The binder covered a largely helical surface of an ArsR family transcriptional regulator, where exposed aromatic rings lay among positively charged arginine and lysine side chains. The binder was an antibody Fv, made of heavy and light variable domains.

Target sequence: MCNDVSCKPPEDVPPNWLRLRNFVRALRFPTRWLIIRYIGNGSRSTREIYEYLIKKGEQLTKSGLYYHLSELKNAGIIEVAGYIEEGGGAPEKVWRLKTKKIVINLLETEEAGD

Starting Fv sequence: VH: QVQLQESGPGLVKPSETLSLTCTVSGFSVSSPVWHWVRQAPGKGLEWLGVIEDDGDTEYNTPFTSRLTISVDTSKNQFSLKLSSVTAADTAVYYCARIFSPANPHWGQGTLVTVSS VL: EIVLTQSPDFQSVTPKEKVTITCRASQSVDFVLHWYQQKPDQSPKLLIKHADELMSGIPSRFSGSGSGTDFTLTINSLEAEDAATYYCQQILSDPITFGQGTKLEIK

Predicted starting complex, target first:
């Protein structure tokens, strides 16, 4: 999509080796792959994800799930798609994939910098 | 700027209930999870439990029968109640936001002494 | 529950010396191991997250290493202000647990 010589990466983009390390760490745990696959091309609430993981035999609490979701979000893999307003607390988050593939160029591009 | 401030009585009698409130400022109601941690004088840090902003909780095993953590989103507060206290529950109590994507935030801590 | 055992419990250290503190987990925590510093009458302060990621504003003399079950916090040239108690923490598996602490004092 970015095919103009004036197109520049966002400021504060880390080096490619650090981006790779960050993605490897974010995707290190099998539980996170279950979350990604369950969300798929749609969206899932935190509760739906939790119930799915428990049904699949995962040993975690909702607090543990929040850690996994936070790390996937920080890595730019998932994002909040919306909220469901039910119950007495704050609205429940609905999650979707922010990206479906990760591309790491082993050589830094010179064309975006022109 | 996110700030956490513990409040509550500094002295509690044995067998009674210890009750503390953490007031959160600079952060929205859609925040992730909130923790309580304590530290007995001269001892290490002990995790007590966590509450999500929707009221779900998880407690450390020794405390499951005595500990209640609750949240009040209208006041932007969460609270701790520990029943049937003894001298062993004398500690500095911290509220904290540990899983923050930014730096974690800890309250300043409040000493609660359990004494007759 | 994952038990974190630190070594040593206490160390008296000469300024400018290199200090090494270890943390051993009873089962793998992968890289999900944090280091806190706590000075008297203060809240714990996160120094290093995920074994080796130095937090913003922490002096570069602090570093961390390790994965799985064995982790190390290193202070390459001890300053007087580093006298404190240091805790490792894991958050990969509930319940969250801390090491018992390592107290550093200046000789």
């Amino acid at each position: 999509m970015c095919n103009d010589v004036s197109c520049k990466p966002p400021e504060d983009v880390p080096p490619n080796w650090l981006r790779l390390r960050n993605f490897v760490r974010a995707l290190r745990f099998p539980t996170r792959w279950l979350i990604i696959r369950y969300i798929g091309n749609g969206s899932r609430s935190t509760r739906e994800i939790y119930e799915y993981l428990i049904k699949k035999g995962e040993q975690l609490t909702k607090s543990g799930l929040y850690y996994h979701l936070s790390e996937l979000k920080n890595a730019g893999i998932i994002e909040v798609a919306g909220y469901i307003e039910e119950g007495g607390g704050a609205p429940e988050k609905v999650w979707r994939l922010k990206t479906k593939k990760i591309v790491i160029n082993l050589l830094e591009t010179e064309e975006a910098g022109d | 700027q996110v700030q956490l401030q513990e409040s509550g009585p500094g002295l509690v009698k044995p067998s009674e209930t210890l009750s503390l409130t953490c007031t959160v400022s600079g952060f929205s109601v859609s925040s992730p999870v909130w923790h309580w941690v304590r530290q007995a004088p001269g001892k290490g840090l002990e995790w007590l439990g966590v509450i999500e902003d929707d009221g779900d909780t998880e407690y450390n095993t020794p405390f499951t029968s005595r500990l209640t953590i609750s949240v009040d989103t209208s006041k932007n507060q969460f609270s701790l109640k520990l029943s049937s206290v003894t001298a062993a529950d004398t500690a500095v109590y911290y509220c904290a936001r540990i899983f923050s994507p930014a730096n974690p935030h800890w309250g300043q801590g409040t000493l609660v002494t359990v004494s007759s | 529950e994952i038990v974190l055992t630190q070594s040593p419990d206490f160390q008296s250290v000469t300024p400018k010396e290199k200090v090494t503190i270890t943390c051993r987990a009873s089962q793998s925590v992968d890289f999900v191991l944090h280091w806190y510093q706590q000075k008297p009458d203060q809240s714990p302060k996160l120094l290093i997250k995920h074994a080796d990621e130095l937090m913003s504003g922490i002096p570069s003399r602090f570093s961390g290493s390790g994965s799985g079950t064995d982790f190390t916090l290193t202070i390459n040239s001890l300053e007087a202000e580093d006298a404190a108690t240091y805790y490792c923490q894991q958050i990969l598996s509930d319940p969250i647990t801390f090491g018992q602490g390592t107290k550093l004092e200046i000789k």

All structures and outcomes here were computed from predicted interfaces, and none was measured. Numbering runs sequentially along each chain rather than by an antibody convention. Binder residues are marked heavy or light, and unmarked residues belong to the target.

At the start, the heavy chain lay over T61, K62, Y66 and Y67, while the light chain met R21, R25, R28 and F29 and also reached T61 and Y67. Each mutant was made from, and compared with, the best design so far, called the reference.

The heavy D53L form of the binder was predicted to grip the target less tightly than the starting reference. In CDR-H2, heavy D53 had formed a backbone-to-backbone hydrogen bond with A90, and the mutant could not be placed reliably. Leucine retains those backbone atoms, so the cost may have come from putting a hydrophobic side chain in an acidic loop near K62.

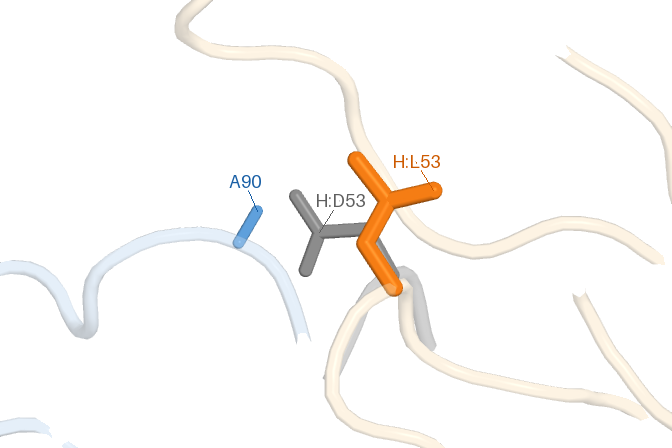
Heavy D53L laid onto the reference pose beside A90, with the old side chain gray, the new one orange and the target blue. Throughout, dashed lines are the polar contacts of just the one model drawn; a bond that most other predictions lack is treated as absent in the text.

Predicted binding by the mutant with light F31W and light I91Y trailed far behind that of the reference. Light F31 had rested against R25, R28 and F29, and light I91 against Y67. Both replacements were bulkier and might have crowded the interface, but no dependable pose emerged, and neither could be blamed alone.

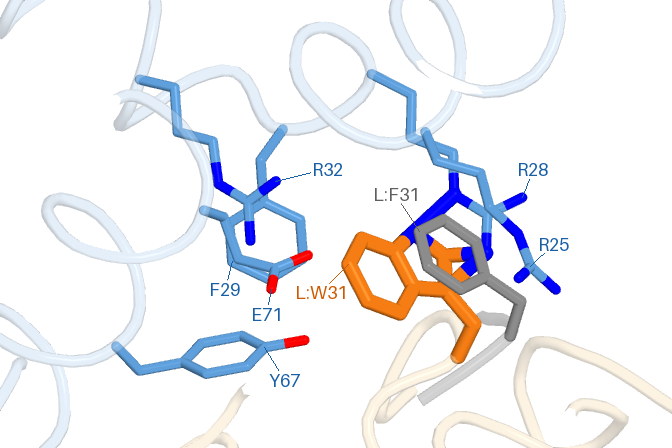
Light F31W among target residues including R25, R28, F29 and Y67.

Grafting heavy V29L and light I91V onto the reference greatly loosened its modelled grip. Heavy V29 had made no persistent target contact, whereas light I91 had touched Y67. The shorter valine might have weakened that packing, or the leucine might have disturbed CDR-H1. The mutant's position was too uncertain to tell.

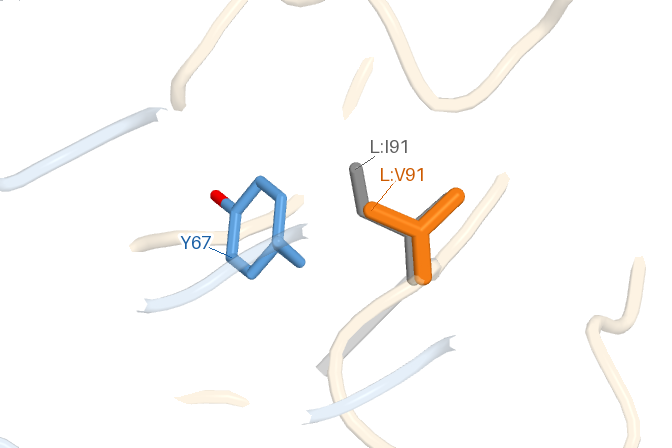
Light I91V beside target Y67.

The single mutation light D30E performed far below the reference in the predictions. In CDR-L1, the aspartate had packed against R28 and F29 and formed a salt bridge with R28. Glutamate keeps the charge but adds a methylene group. Although no reliable complex was obtained, the result suggested that this site had little tolerance for extra length.

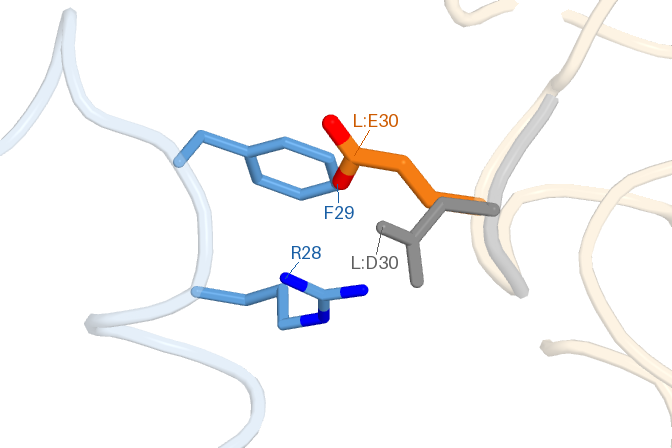
Light D30E laid onto the reference pose near target R28 and F29.

With heavy P32D and heavy E52K, the binder was expected to bind much less tightly. Both original residues had lain against Y66, and heavy E52 also against K62. The mutant had no well-defined placement. Repulsion between the new lysine and K62 was a plausible cause, though this pair could not separate it from the loss of proline.

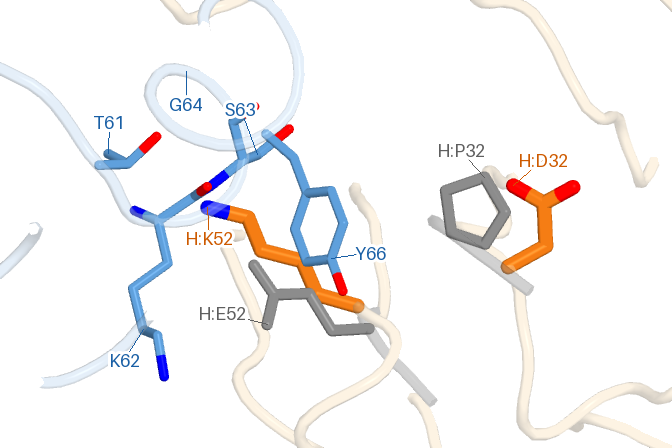
Heavy E52K and P32D laid onto the reference pose near target K62, S63 and Y66.

Computationally, the binder carrying heavy S100D bound more favorably than the reference. The CDR-H3 serine had made no lasting contact, but the aspartate reached S70, despite coming near the like charge of E71. Elsewhere, heavy S30 met A90, heavy P101 met Y67, and light H50 gained a backbone hydrogen bond with R25, while heavy E58 left T61 and heavy F99 left Y67. The benefit may therefore have involved a wider settling of the interface. This mutant became the reference.

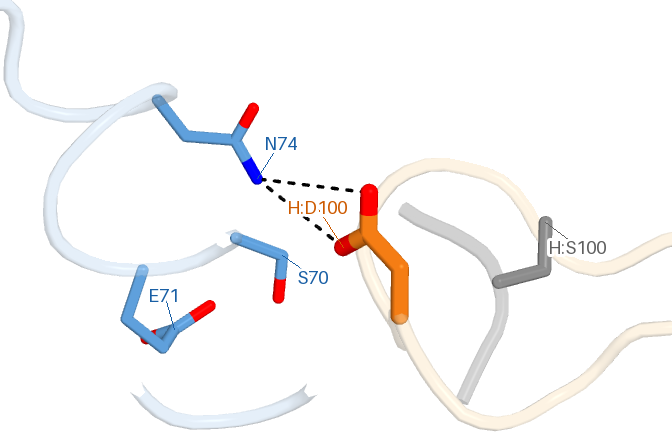
Heavy S100D with target S70, E71 and N74.

The heavy E52D form was predicted to hold the target more tightly. In the current reference, the glutamate had packed against K62 and hydrogen-bonded to the side chain and backbone of S63. Aspartate exchanged these contacts for a salt bridge with K62, and heavy V50 came against S63. The shorter acid apparently placed its charge better for the lysine. It was carried forward with heavy S100D.

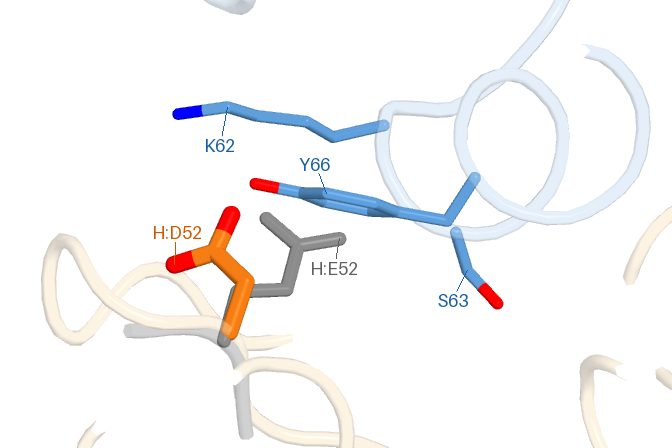
Heavy E52D with target K62, S63 and Y66.

Modelled binding by the mutant with heavy P101A and light S93R fell far short of the reference. The proline had rested on Y67, whereas alanine made no consistent contact. Light position 93 did not engage the target steadily as either serine or arginine, and the binder shifted its pose. Lost ring packing or added positive charge near a basic surface could each have contributed.

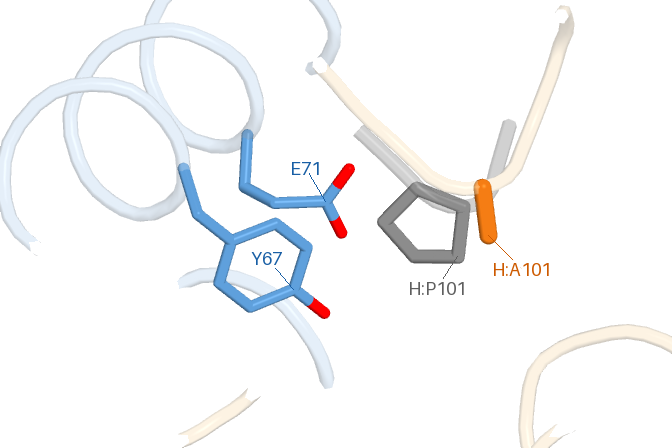
Heavy P101A near target Y67 and E71.

Introducing heavy P32N and heavy D100S into the reference sharply weakened its predicted grip. Heavy P32 had touched Y66, and heavy D100 had packed against S70 and by now hydrogen-bonded to N74. Neither replacement kept a stable contact. Gains elsewhere, including a salt bridge from heavy D56 to K62, came with lost packing by heavy V50 and heavy P101. The result agreed with the earlier benefit of heavy D100, although the asparagine might also have mattered.

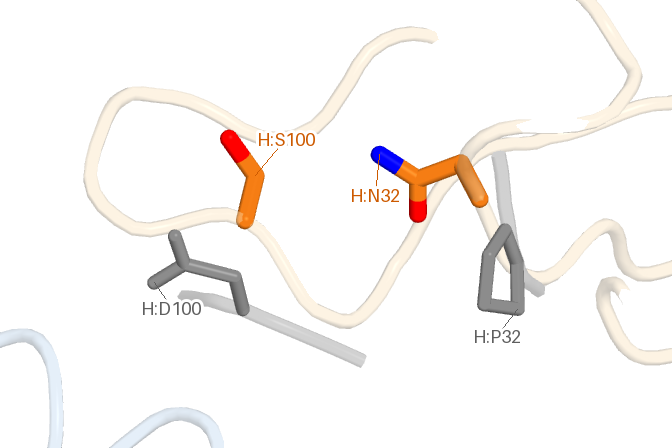
Heavy D100S and P32N, with the old binder laid onto the new pose.

The pair heavy D53T and light L92H underperformed the reference by a wide computed margin. In this reference, heavy D53 had formed a salt bridge with K62 and a hydrogen bond with Y66, and light L92 had leaned on F29. The mutations removed a complementary charge and made a hydrophobic contact residue more polar. Either could have been costly, but the mutant gave no trustworthy pose.

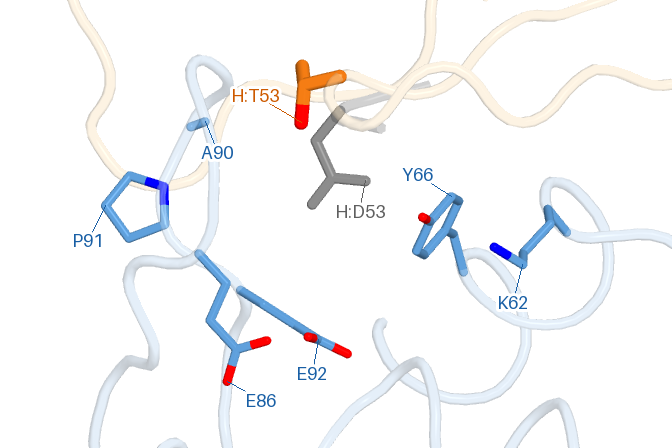
Heavy D53T among target residues including K62, Y66 and A90.

With light F31H, the binder was expected to bind far more weakly. Histidine lay against R25, R28 and F29 just as phenylalanine had, so the contacts alone did not explain the loss. A smaller, more polar ring may have been a poorer partner for F29 and the long arginine side chains.

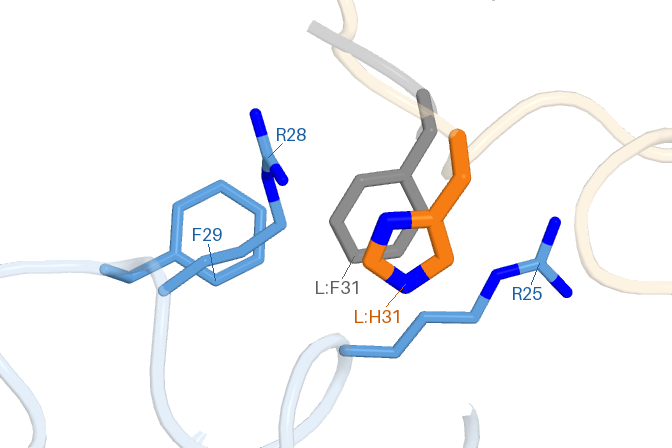
Light F31H against target R25, R28 and F29.

In the calculations, the binder carrying heavy S31D and heavy P32D bound better than the reference. Heavy S31 had lacked a regular partner, but its replacement hydrogen-bonded to Y83, packed against K93 and made a backbone hydrogen bond with that lysine. Heavy D32 only grazed Y66 and K93, where proline had packed against Y66. Heavy D56 also gained a salt bridge with K62, heavy F99 reached S63 and G64, and heavy D100 no longer lay close to E71.

The new hold on the target's strands offered a likely explanation, although neither mutation was tested alone. Both entered the reference. Since heavy P32D could be accommodated here, heavy E52K became the stronger suspect in their earlier pairing.

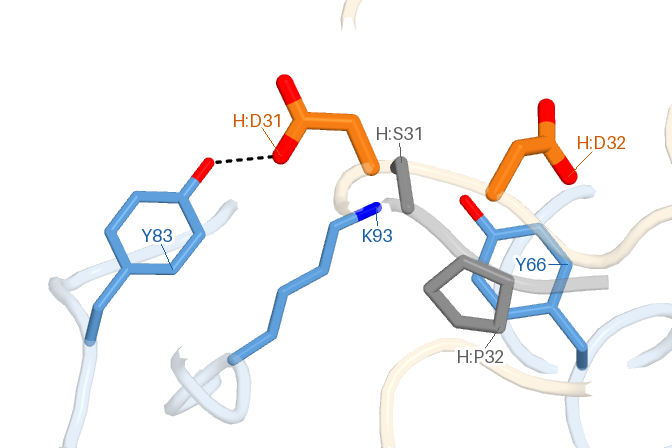
Heavy S31D and P32D with target Y66, Y83 and K93.

Predicted binding by the heavy D54E mutant resembled that of the reference. Both acids formed salt bridges with R47 and K62, and both lay near the like charge of E92. Glutamate added packing against E92 without evident benefit. Charge seemed to matter more than length here, and the aspartate was retained.

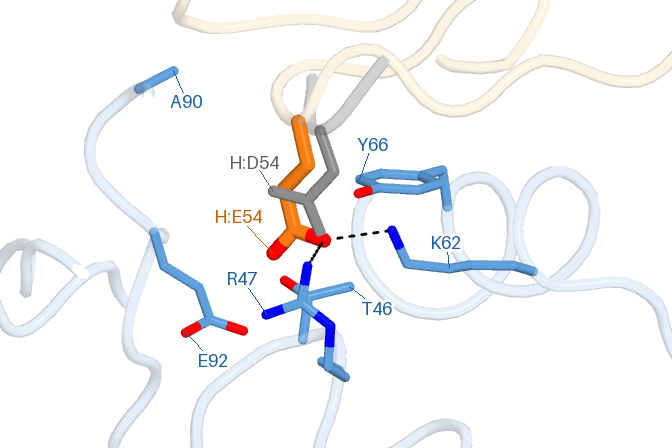
Heavy D54E among target residues including R47, K62 and E92.

Placing heavy D53E on the reference left its modelled grip essentially unchanged. The aspartate now only brushed the stretch from A90 to K93. Glutamate reached Y66 with a hydrogen bond but also approached E92, so attraction and repulsion may have cancelled. The mutation was not kept.

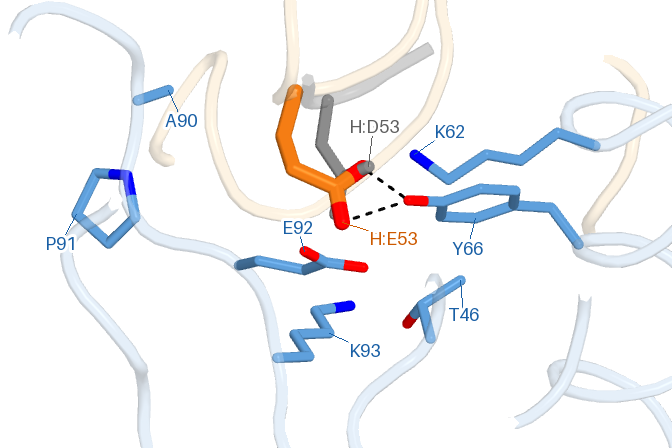
Heavy D53E among target residues including Y66, E92 and K93.

The combination of heavy D52W and light D30F stood far below the reference in predicted binding. It replaced the acids that had paired with K62 and R28, respectively, with large aromatic groups, and no convincing pose remained. Lost salt bridges and crowding were both plausible, but the damage could not be divided between the sites.

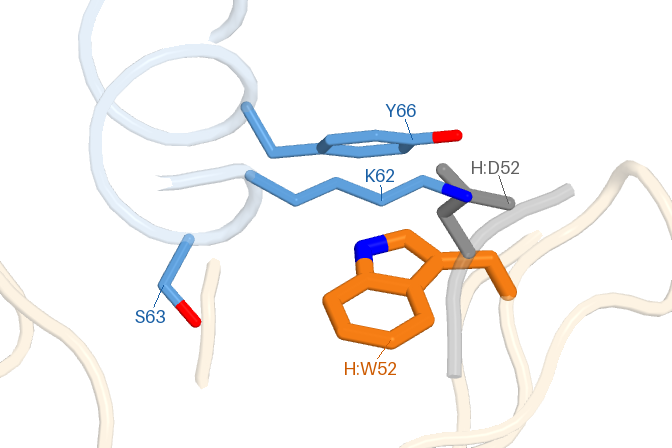
Heavy D52W near target K62, S63 and Y66.

With light D94N, the binder was expected to bind about as tightly as before. The CDR-L3 aspartate had packed against T61 and hydrogen-bonded to its backbone and side chain. Asparagine hydrogen-bonded to T61 and S63, as heavy E58 now did, while heavy V50 lost touch with S63. These neutral hydroxyl groups apparently accepted an amide as readily as an acid. The reference stayed the same.

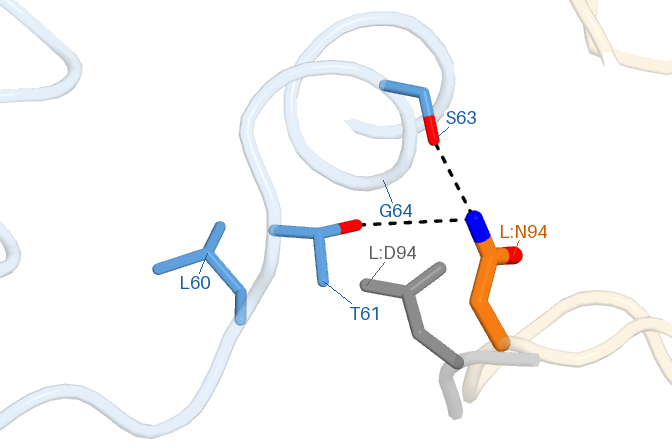
Light D94N with target L60, T61, S63 and G64.

Computationally, the binder carrying light D30S bound less favorably than the reference. Serine preserved the contact with F29 but lost both the packing and the salt bridge with R28. Together with the glutamate result, this suggested that the position needed a side chain both short and negatively charged.

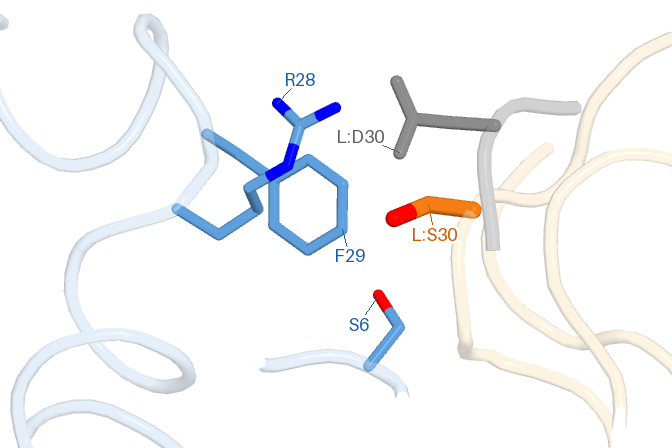
Light D30S near target S6, R28 and F29.

The light F31W form was predicted to grip the target less firmly. Tryptophan kept the contacts with R25, R28 and F29, but neighboring light D30 no longer packed against R28. The larger ring may have disturbed that fit, leaving phenylalanine the best of the rings tried.

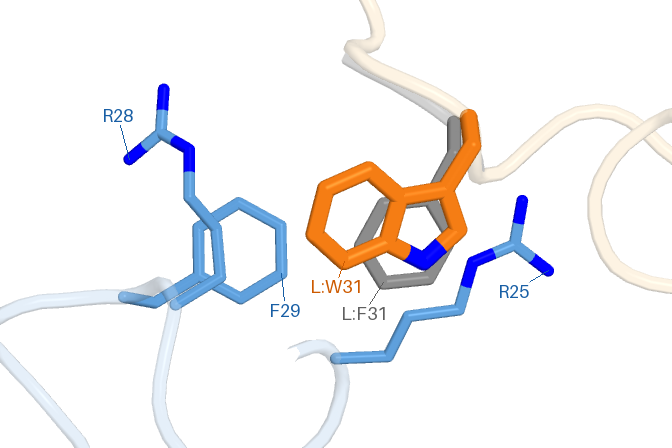
Light F31W against target R25, R28 and F29.

The best design overall carried heavy S31D, P32D, E52D and S100D with an unchanged light chain. It was predicted to bind far better than the start, and its interface was modelled with confidence.

Final Fv sequence: VH: QVQLQESGPGLVKPSETLSLTCTVSGFSVSDDVWHWVRQAPGKGLEWLGVIDDDGDTEYNTPFTSRLTISVDTSKNQFSLKLSSVTAADTAVYYCARIFDPANPHWGQGTLVTVSS VL: EIVLTQSPDFQSVTPKEKVTITCRASQSVDFVLHWYQQKPDQSPKLLIKHADELMSGIPSRFSGSGSGTDFTLTINSLEAEDAATYYCQQILSDPITFGQGTKLEIK

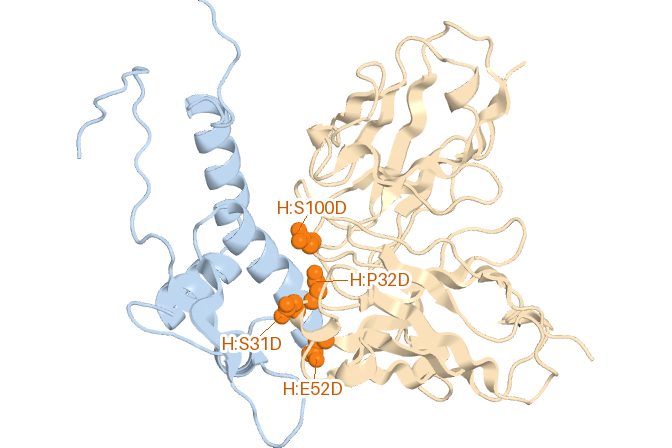
The final complex, with the target pale blue, the binder pale orange and the side chains that differ from the start as orange spheres.

Against this target, the predictions favored acidic side chains arranged around closely fitted hydrophobic contacts. Aspartate did better than glutamate at heavy 52, facing K62, and at light 30, facing R28. It also suited heavy 100, beside S70 and N74, and heavy 31, beside Y83 and K93, when accompanied by heavy D32. Either acid served at heavy 53 and 54, and an amide served at light 94. Heavy D56, light D52 and light E53 supplied further salt bridges but were never varied.

For packing, the predictions favored phenylalanine at light 31 against R25, R28 and F29. They also supported keeping light I91 and heavy P101 on Y67 and light L92 on F29, although these were changed only in pairs. They disfavored a larger or more polar ring at light 31, a longer or uncharged residue at light 30, and mutants that gave up the acids at heavy 52 or 53.